# Designing a minibinder for a clostridial acyl carrier protein

The target is acyl carrier protein from Clostridia.

Target sequence: MVLEKVKAILSEQFDVEEDSITPDTNLSEDLEADSLDVVDLLMSIEDEFEIEVPDEEIENIKTVDQLVKYIEANMK

Starting binder: PPPTPEEIARLAREAFLDALREEDEPDIERGIVLAYQKAKDRMREIVRSSGSIRLARIALPVMRPLANEELQRRRAANGNQ

Backbone model:
């Protein structure tokens, strides 16, 4: 399940409980991620799902739901 | 002048290894995570005028394998103990 894998990755990177992460969680506002943190996250996502996330898409991914939707759209 | 990609890579390696040496967290995995986060903070400070994306694209490919290799090494040492 994409959401569950994303929650596990976020939990490990940001040291928060998986259960505290929802589709509405905001990476910058709730997890205090800056661009370095987001690229780090996306490298983990790229490795897990075998996708590529171009740098120009980074600004469009602000919430967990947006990240999950991007992954689902690009896994194939 | 701004640091070259080679200088950024060298600084990233040193930042992680220094943070790992200073880390005293008893949980092995937690300690490596904390060292990795400290290294990211150090890199932000060193390359303050560079975009975070450029820094990330040079520094993280150096630091991520180092953190993973250290985790695997420590798990192998502890996994049968």

All structures and binding outcomes here are computed, not measured.

## Ala56Met

For this binder, Ala56Met is predicted to hinder binding greatly. Ala56, in helix 3, rests against target Leu36 and Val39, whereas the mutant has no reliable binding arrangement. The longer side chain may be hard to accommodate in this sequence. The starting design stays.

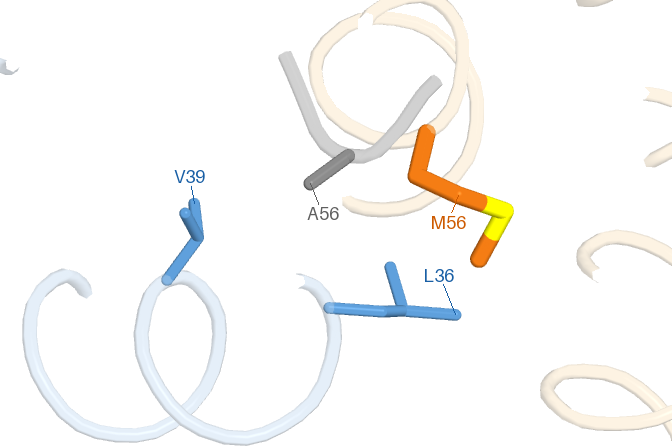
Ala56Met is overlaid on the earlier pose, with the old side chain gray, the new one orange, and target Leu36 and Val39 blue. The close-ups each come from a single predicted structure, whose polar contacts are dashed; the description keeps to bonds found in a majority of the models.

## Arg48Leu, Ala56Met and Pro61Ala

Against the starting design, the mutant with Arg48Leu, Ala56Met and Pro61Ala has superior predicted binding. In helix 2, Leu48 meets target Asp34, where arginine had no lasting contact. Met56 adds target Ser35 to its neighbors, while Ala61 largely withdraws from target Met43. Binder Arg44 and Val47 gain packing against target Asp34 and Leu36, respectively. Methionine's effect apparently depends on its surroundings, though no single mutation can take credit. All three carry forward.

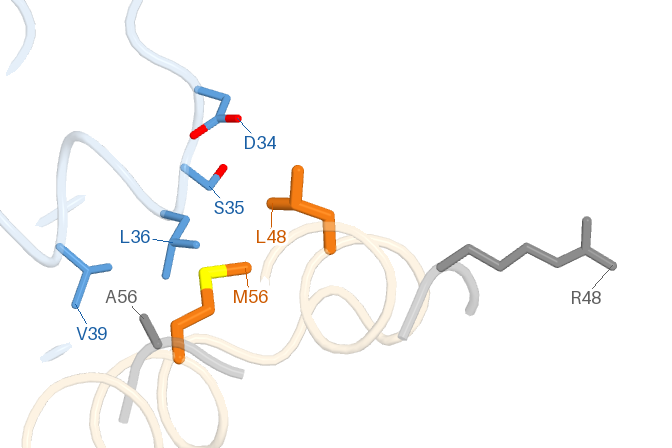
Ala56Met and Arg48Leu appear with target Asp34, Ser35, Leu36 and Val39.

## Ile53Tyr and Leu60Tyr

Computed against the best design so far, Ile53Tyr with Leu60Tyr is negative for binding. Both helix 3 positions keep their partners; Tyr53 also reaches target Ile58, and Tyr60 hydrogen-bonds to the backbone of target Leu36. However, binder Val47 loses Leu36, suggesting that the rings disturb the fit. Neither is kept.

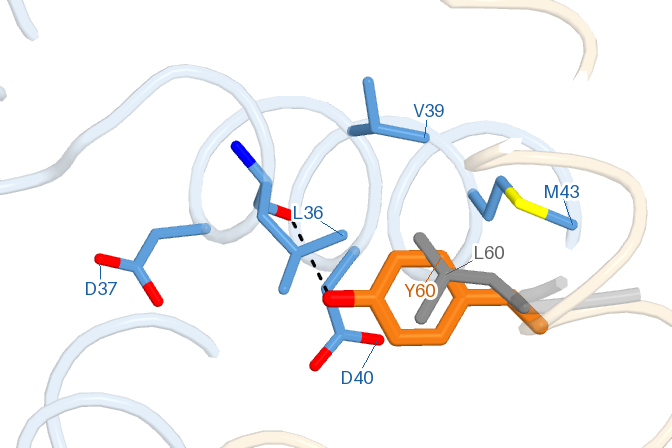
Leu60Tyr appears with target Leu36, Val39, Asp40 and Met43.

## Arg57Ser

Arg57Ser reads as a large loss in predicted affinity. Arg57, in helix 3, forms salt bridges with target Glu46 and Asp55 and hydrogen-bonds to the Val53 backbone. Serine lacks that charge and reach, plausibly explaining why the mutant cannot be placed reliably. Arginine stays.

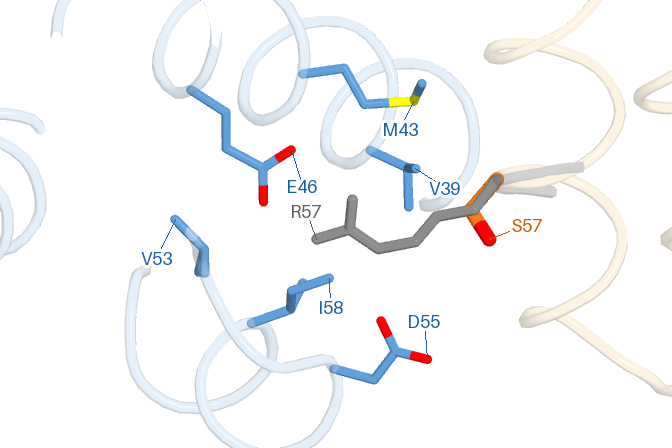
Arg57Ser is overlaid on the earlier pose beside target Glu46, Val53 and Asp55.

## Val33Arg and Gln37Arg

With Val33Arg and Gln37Arg present, the binder's hold is expected to tighten. Neither original helix 2 residue engages the target steadily. Arg37 now pairs with target Asp15 and hydrogen-bonds to the backbone of Glu12, which Arg33 grazes; binder Ile53 also reaches target Ile58. Positive charge probably suits this acidic patch. Both mutations carry forward.

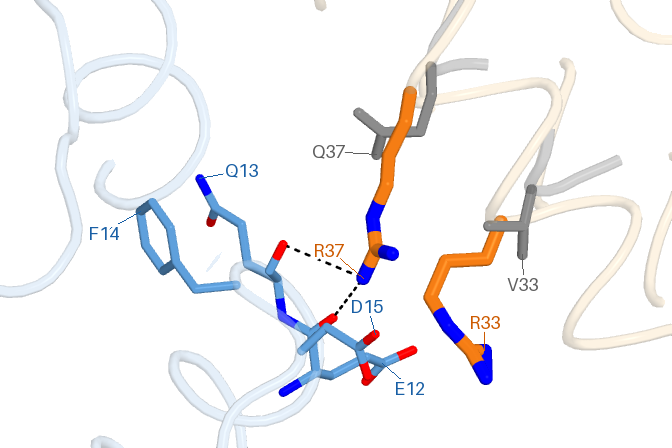
Gln37Arg and Val33Arg appear with target Glu12 and Asp15.

## Leu48Phe

Leu48Phe hinders this binder's modelled binding. Leu48 lies against target Asp34 and Ser35, but phenylalanine finds no lasting partner, and binder Val47 loses target Leu36. The rigid ring presumably fits less well. Leucine stays.

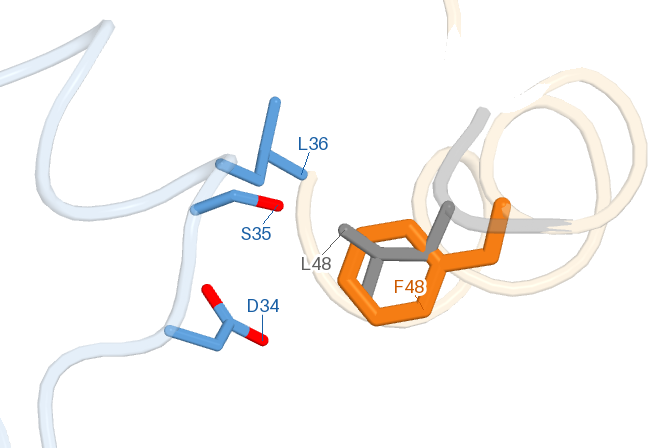
Leu48Phe appears with target Asp34, Ser35 and Leu36.

## Lys40Asp, Leu60Met and Ala61Gln

Beside the best design so far, the mutant with Lys40Asp, Leu60Met and Ala61Gln has far inferior predicted binding. No dependable complex emerges. Binder Lys40 ordinarily bridges target Asp37 and Asp40, so an aspartate there may be repelled. Disturbed packing near target Met43, which Leu60 contacts and Ala61 brushes, could also contribute. None is kept.

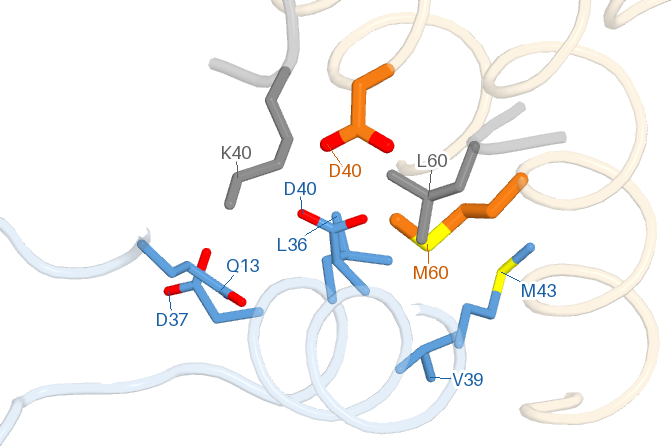
Leu60Met and Lys40Asp appear with target Leu36, Asp37, Asp40 and Met43.

## Arg44Asn

The computed outcome for Arg44Asn is strongly negative for binding. Arg44, in helix 2, forms salt bridges with target Asp34 and Asp37. Asparagine preserves the packing but replaces these bridges with a hydrogen bond to Asp34. Binder Arg37 leaves target Glu12 and Asp15 for Asp37, and binder Val47 loses target Leu36. The missing charge seems to reorganize the interface. Arginine stays.

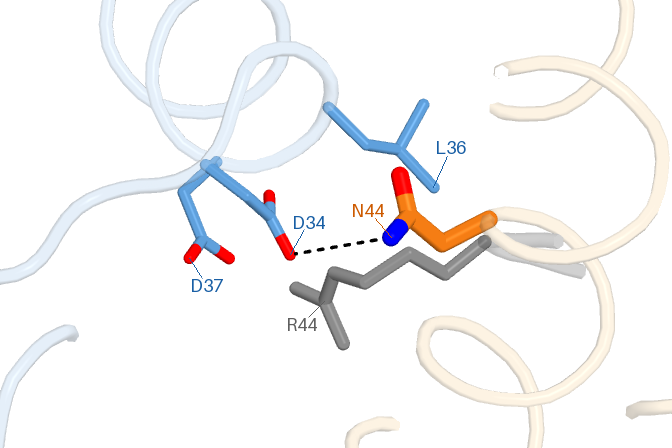
Arg44Asn appears with target Asp34, Leu36 and Asp37.

## Arg37Lys, Leu48Val and Arg57Leu

Arg37Lys, Leu48Val and Arg57Leu together point to a large loss in predicted affinity. These positions ordinarily engage target Asp15, Asp34 and Glu46, respectively, but the mutant's placement is uncertain. Losing Arg57's charge is a plausible cause, given the serine result, although the effects cannot be separated. All are discarded.

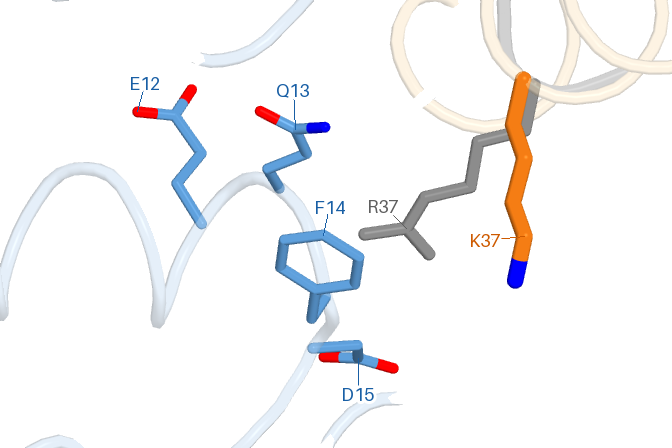
Arg37Lys is overlaid on the earlier pose beside target Glu12 and Asp15.

## Arg37Tyr and Arg64Ile

Given Arg37Tyr and Arg64Ile, the binder's hold is predicted to loosen. Tyr37 keeps the backbone hydrogen bond to target Glu12 but loses the Asp15 salt bridge. Arg64, in helix 3, bridges target Asp40 and Asp47 and hydrogen-bonds to Ser44; isoleucine merely brushes Asp40 and Met43. Reduced charge pairing is the likely cost. Neither is kept.

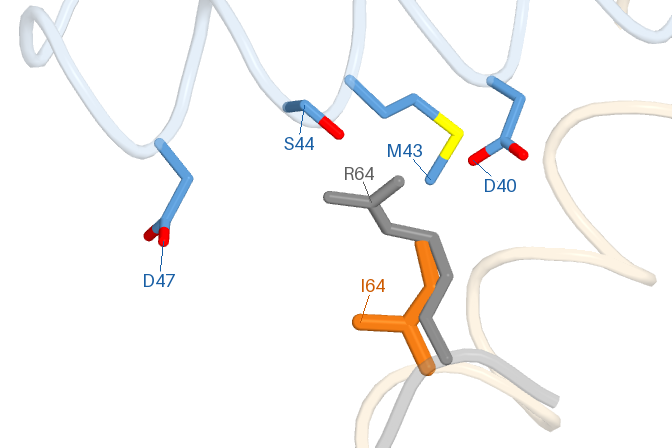
Arg64Ile appears with target Asp40, Met43, Ser44 and Asp47.

## Met43Val

For this binder, Met43Val is predicted to help binding. The helix 2 methionine has no persistent target contact, valine only grazes target Leu36, and binder Lys40 stops touching that leucine. These contacts do not explain the gain. The mutation carries forward.

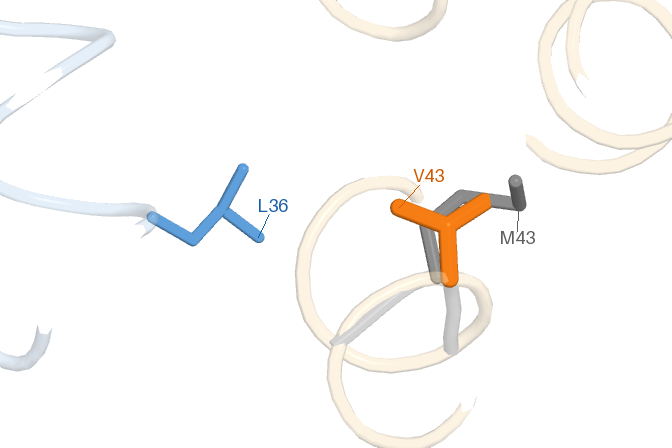
Binder Met43Val appears with target Leu36.

## Asn78Ser

The Asn78Ser mutant is nearly indistinguishable from the best design so far in predicted binding. Neither residue at this helix 3 position engages the target steadily. Asparagine stays.

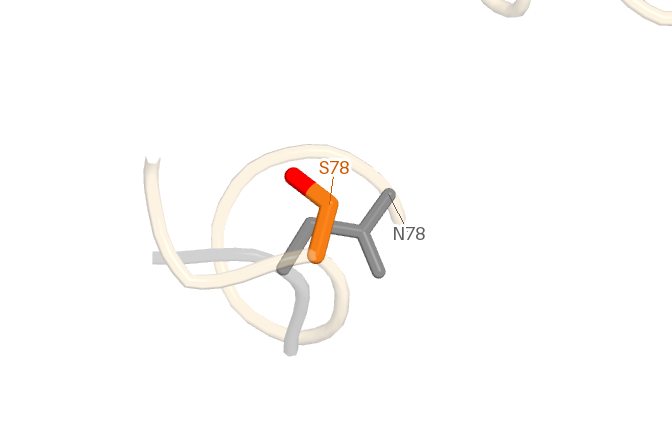
Asn78Ser appears with no target residue close enough to draw.

## Arg57His

Computed against the best design so far, Arg57His is strongly negative for binding. As with serine, no trustworthy arrangement emerges. Histidine is shorter than arginine and mostly uncharged at neutral pH, so it probably cannot bridge target Glu46 and Asp55. Arginine stays.

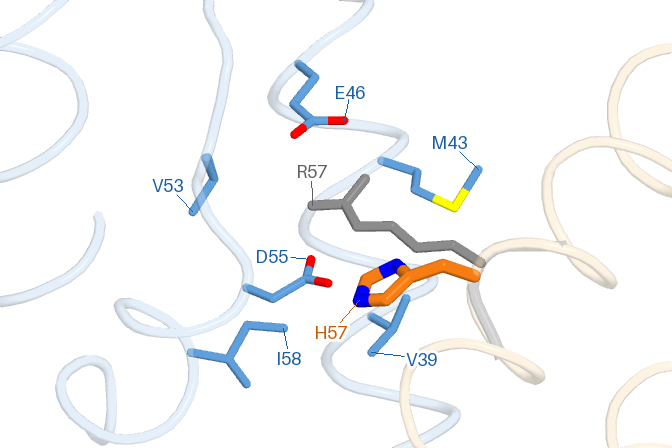
Arg57His is overlaid on the earlier pose beside target Met43, Glu46 and Asp55.

## Leu17Tyr

Leu17Tyr makes little difference to predicted affinity. Neither side chain at this helix 1 position has a lasting target contact. Binder Arg33 loses a salt bridge that it now makes with target Glu12, hinting that this pairing is dispensable. Leucine stays.

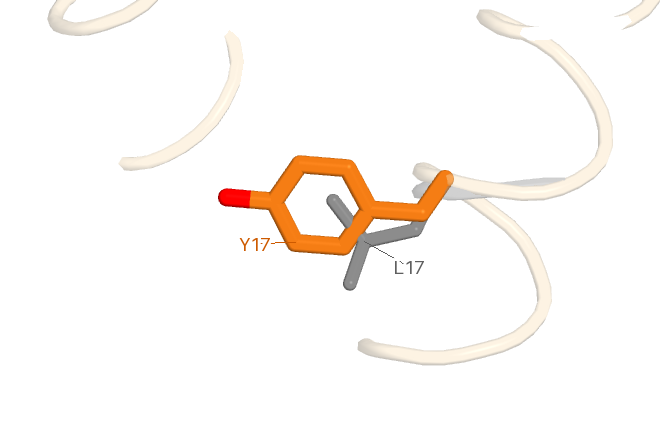
Leu17Tyr appears with no target residue close enough to draw.

## Arg37Ser, Arg57Glu and Arg64Asn

With Arg37Ser, Arg57Glu and Arg64Asn present, the binder's hold is expected to loosen sharply. The mutant has no convincing placement. It lacks the arginines that pair with target Asp15, Asp40, Glu46, Asp47 and Asp55, and Glu57 probably adds repulsion. None is kept.

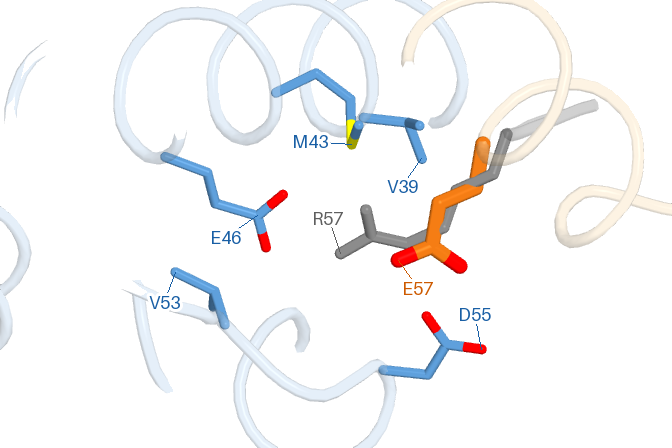
Arg57Glu appears with target Glu46, Val53 and Asp55.

## Arg33Val and Arg37Met

Arg33Val with Arg37Met severely hinders modelled binding. Nonpolar side chains cannot reproduce the salt bridges to target Glu12 and Asp15, and the binding arrangement becomes uncertain. Together with the earlier gain at these positions, this suggests that the patch favors positive charge. Both arginines stay.

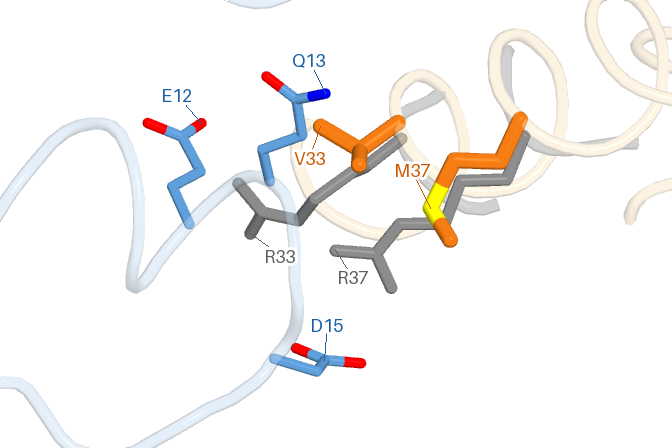
Arg37Met and Arg33Val are overlaid on the earlier pose beside target Glu12 and Asp15.

## Tyr36Ser and Met56Val

Set against the best design so far, the mutant with Tyr36Ser and Met56Val has far inferior predicted binding. In helix 2, serine loses tyrosine's hydrogen bond and packing with target Asp40, while Val56 falls short of target Ser35. Binder Lys40 loses its bridge to target Asp37, and target Leu36 exchanges binder Val47 and Leu60 for Lys40 and Leu48. The smaller side chains may let the interface shift. Neither is kept.

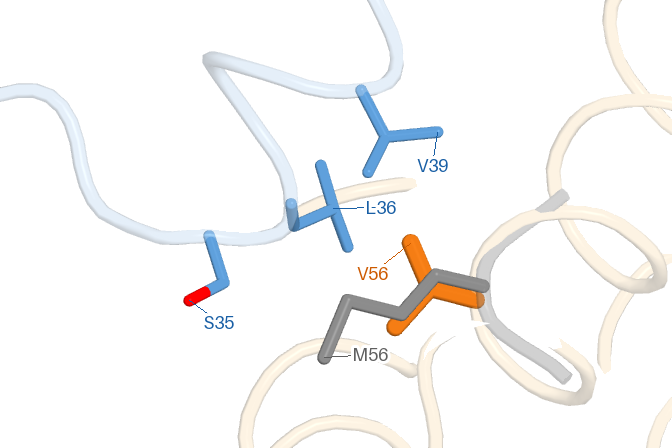
Met56Val appears with target Ser35, Leu36 and Val39.

## What the target favors

The best design overall carries Val33Arg, Gln37Arg, Met43Val, Arg48Leu, Ala56Met and Pro61Ala. Its predicted binding is far better than the starting design's, and its interface is modelled with confidence.

Final binder: PPPTPEEIARLAREAFLDALREEDEPDIERGIRLAYRKAKDRVREIVLSSGSIRLMRIALAVMRPLANEELQRRRAANGNQ

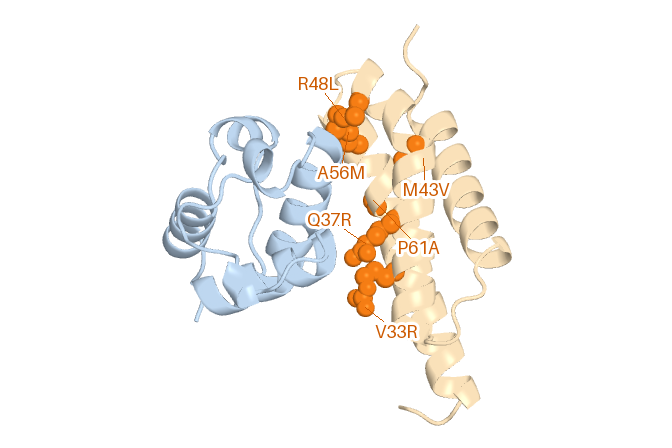
The final complex shows the target in pale blue, the binder in pale orange and the mutated side chains as orange spheres.

The predictions favor a nonpolar center bordered by long, positively charged side chains. Binder Val47, Ile53, Met56 and Leu60 cover the patch formed by target Leu36, Val39, Met43 and Ile58. Nearby, the favored binder has leucine at 48, valine at 43 and Tyr36 hydrogen-bonded to target Asp40.

Around that center, binder Arg33 and Arg37 meet target Glu12 and Asp15, while Lys40 and Arg44 serve target Asp34, Asp37 and Asp40. Arg57 spans target Glu46 and Asp55, and Arg64 spans target Asp40 and Asp47. Among these charges, single mutations give the clearest support to Arg44 and Arg57.

The predictions disfavor removing or reversing these charges and placing phenylalanine at 48. They also disfavor paired tyrosines at 53 and 60, and shrinking positions 36 and 56 together.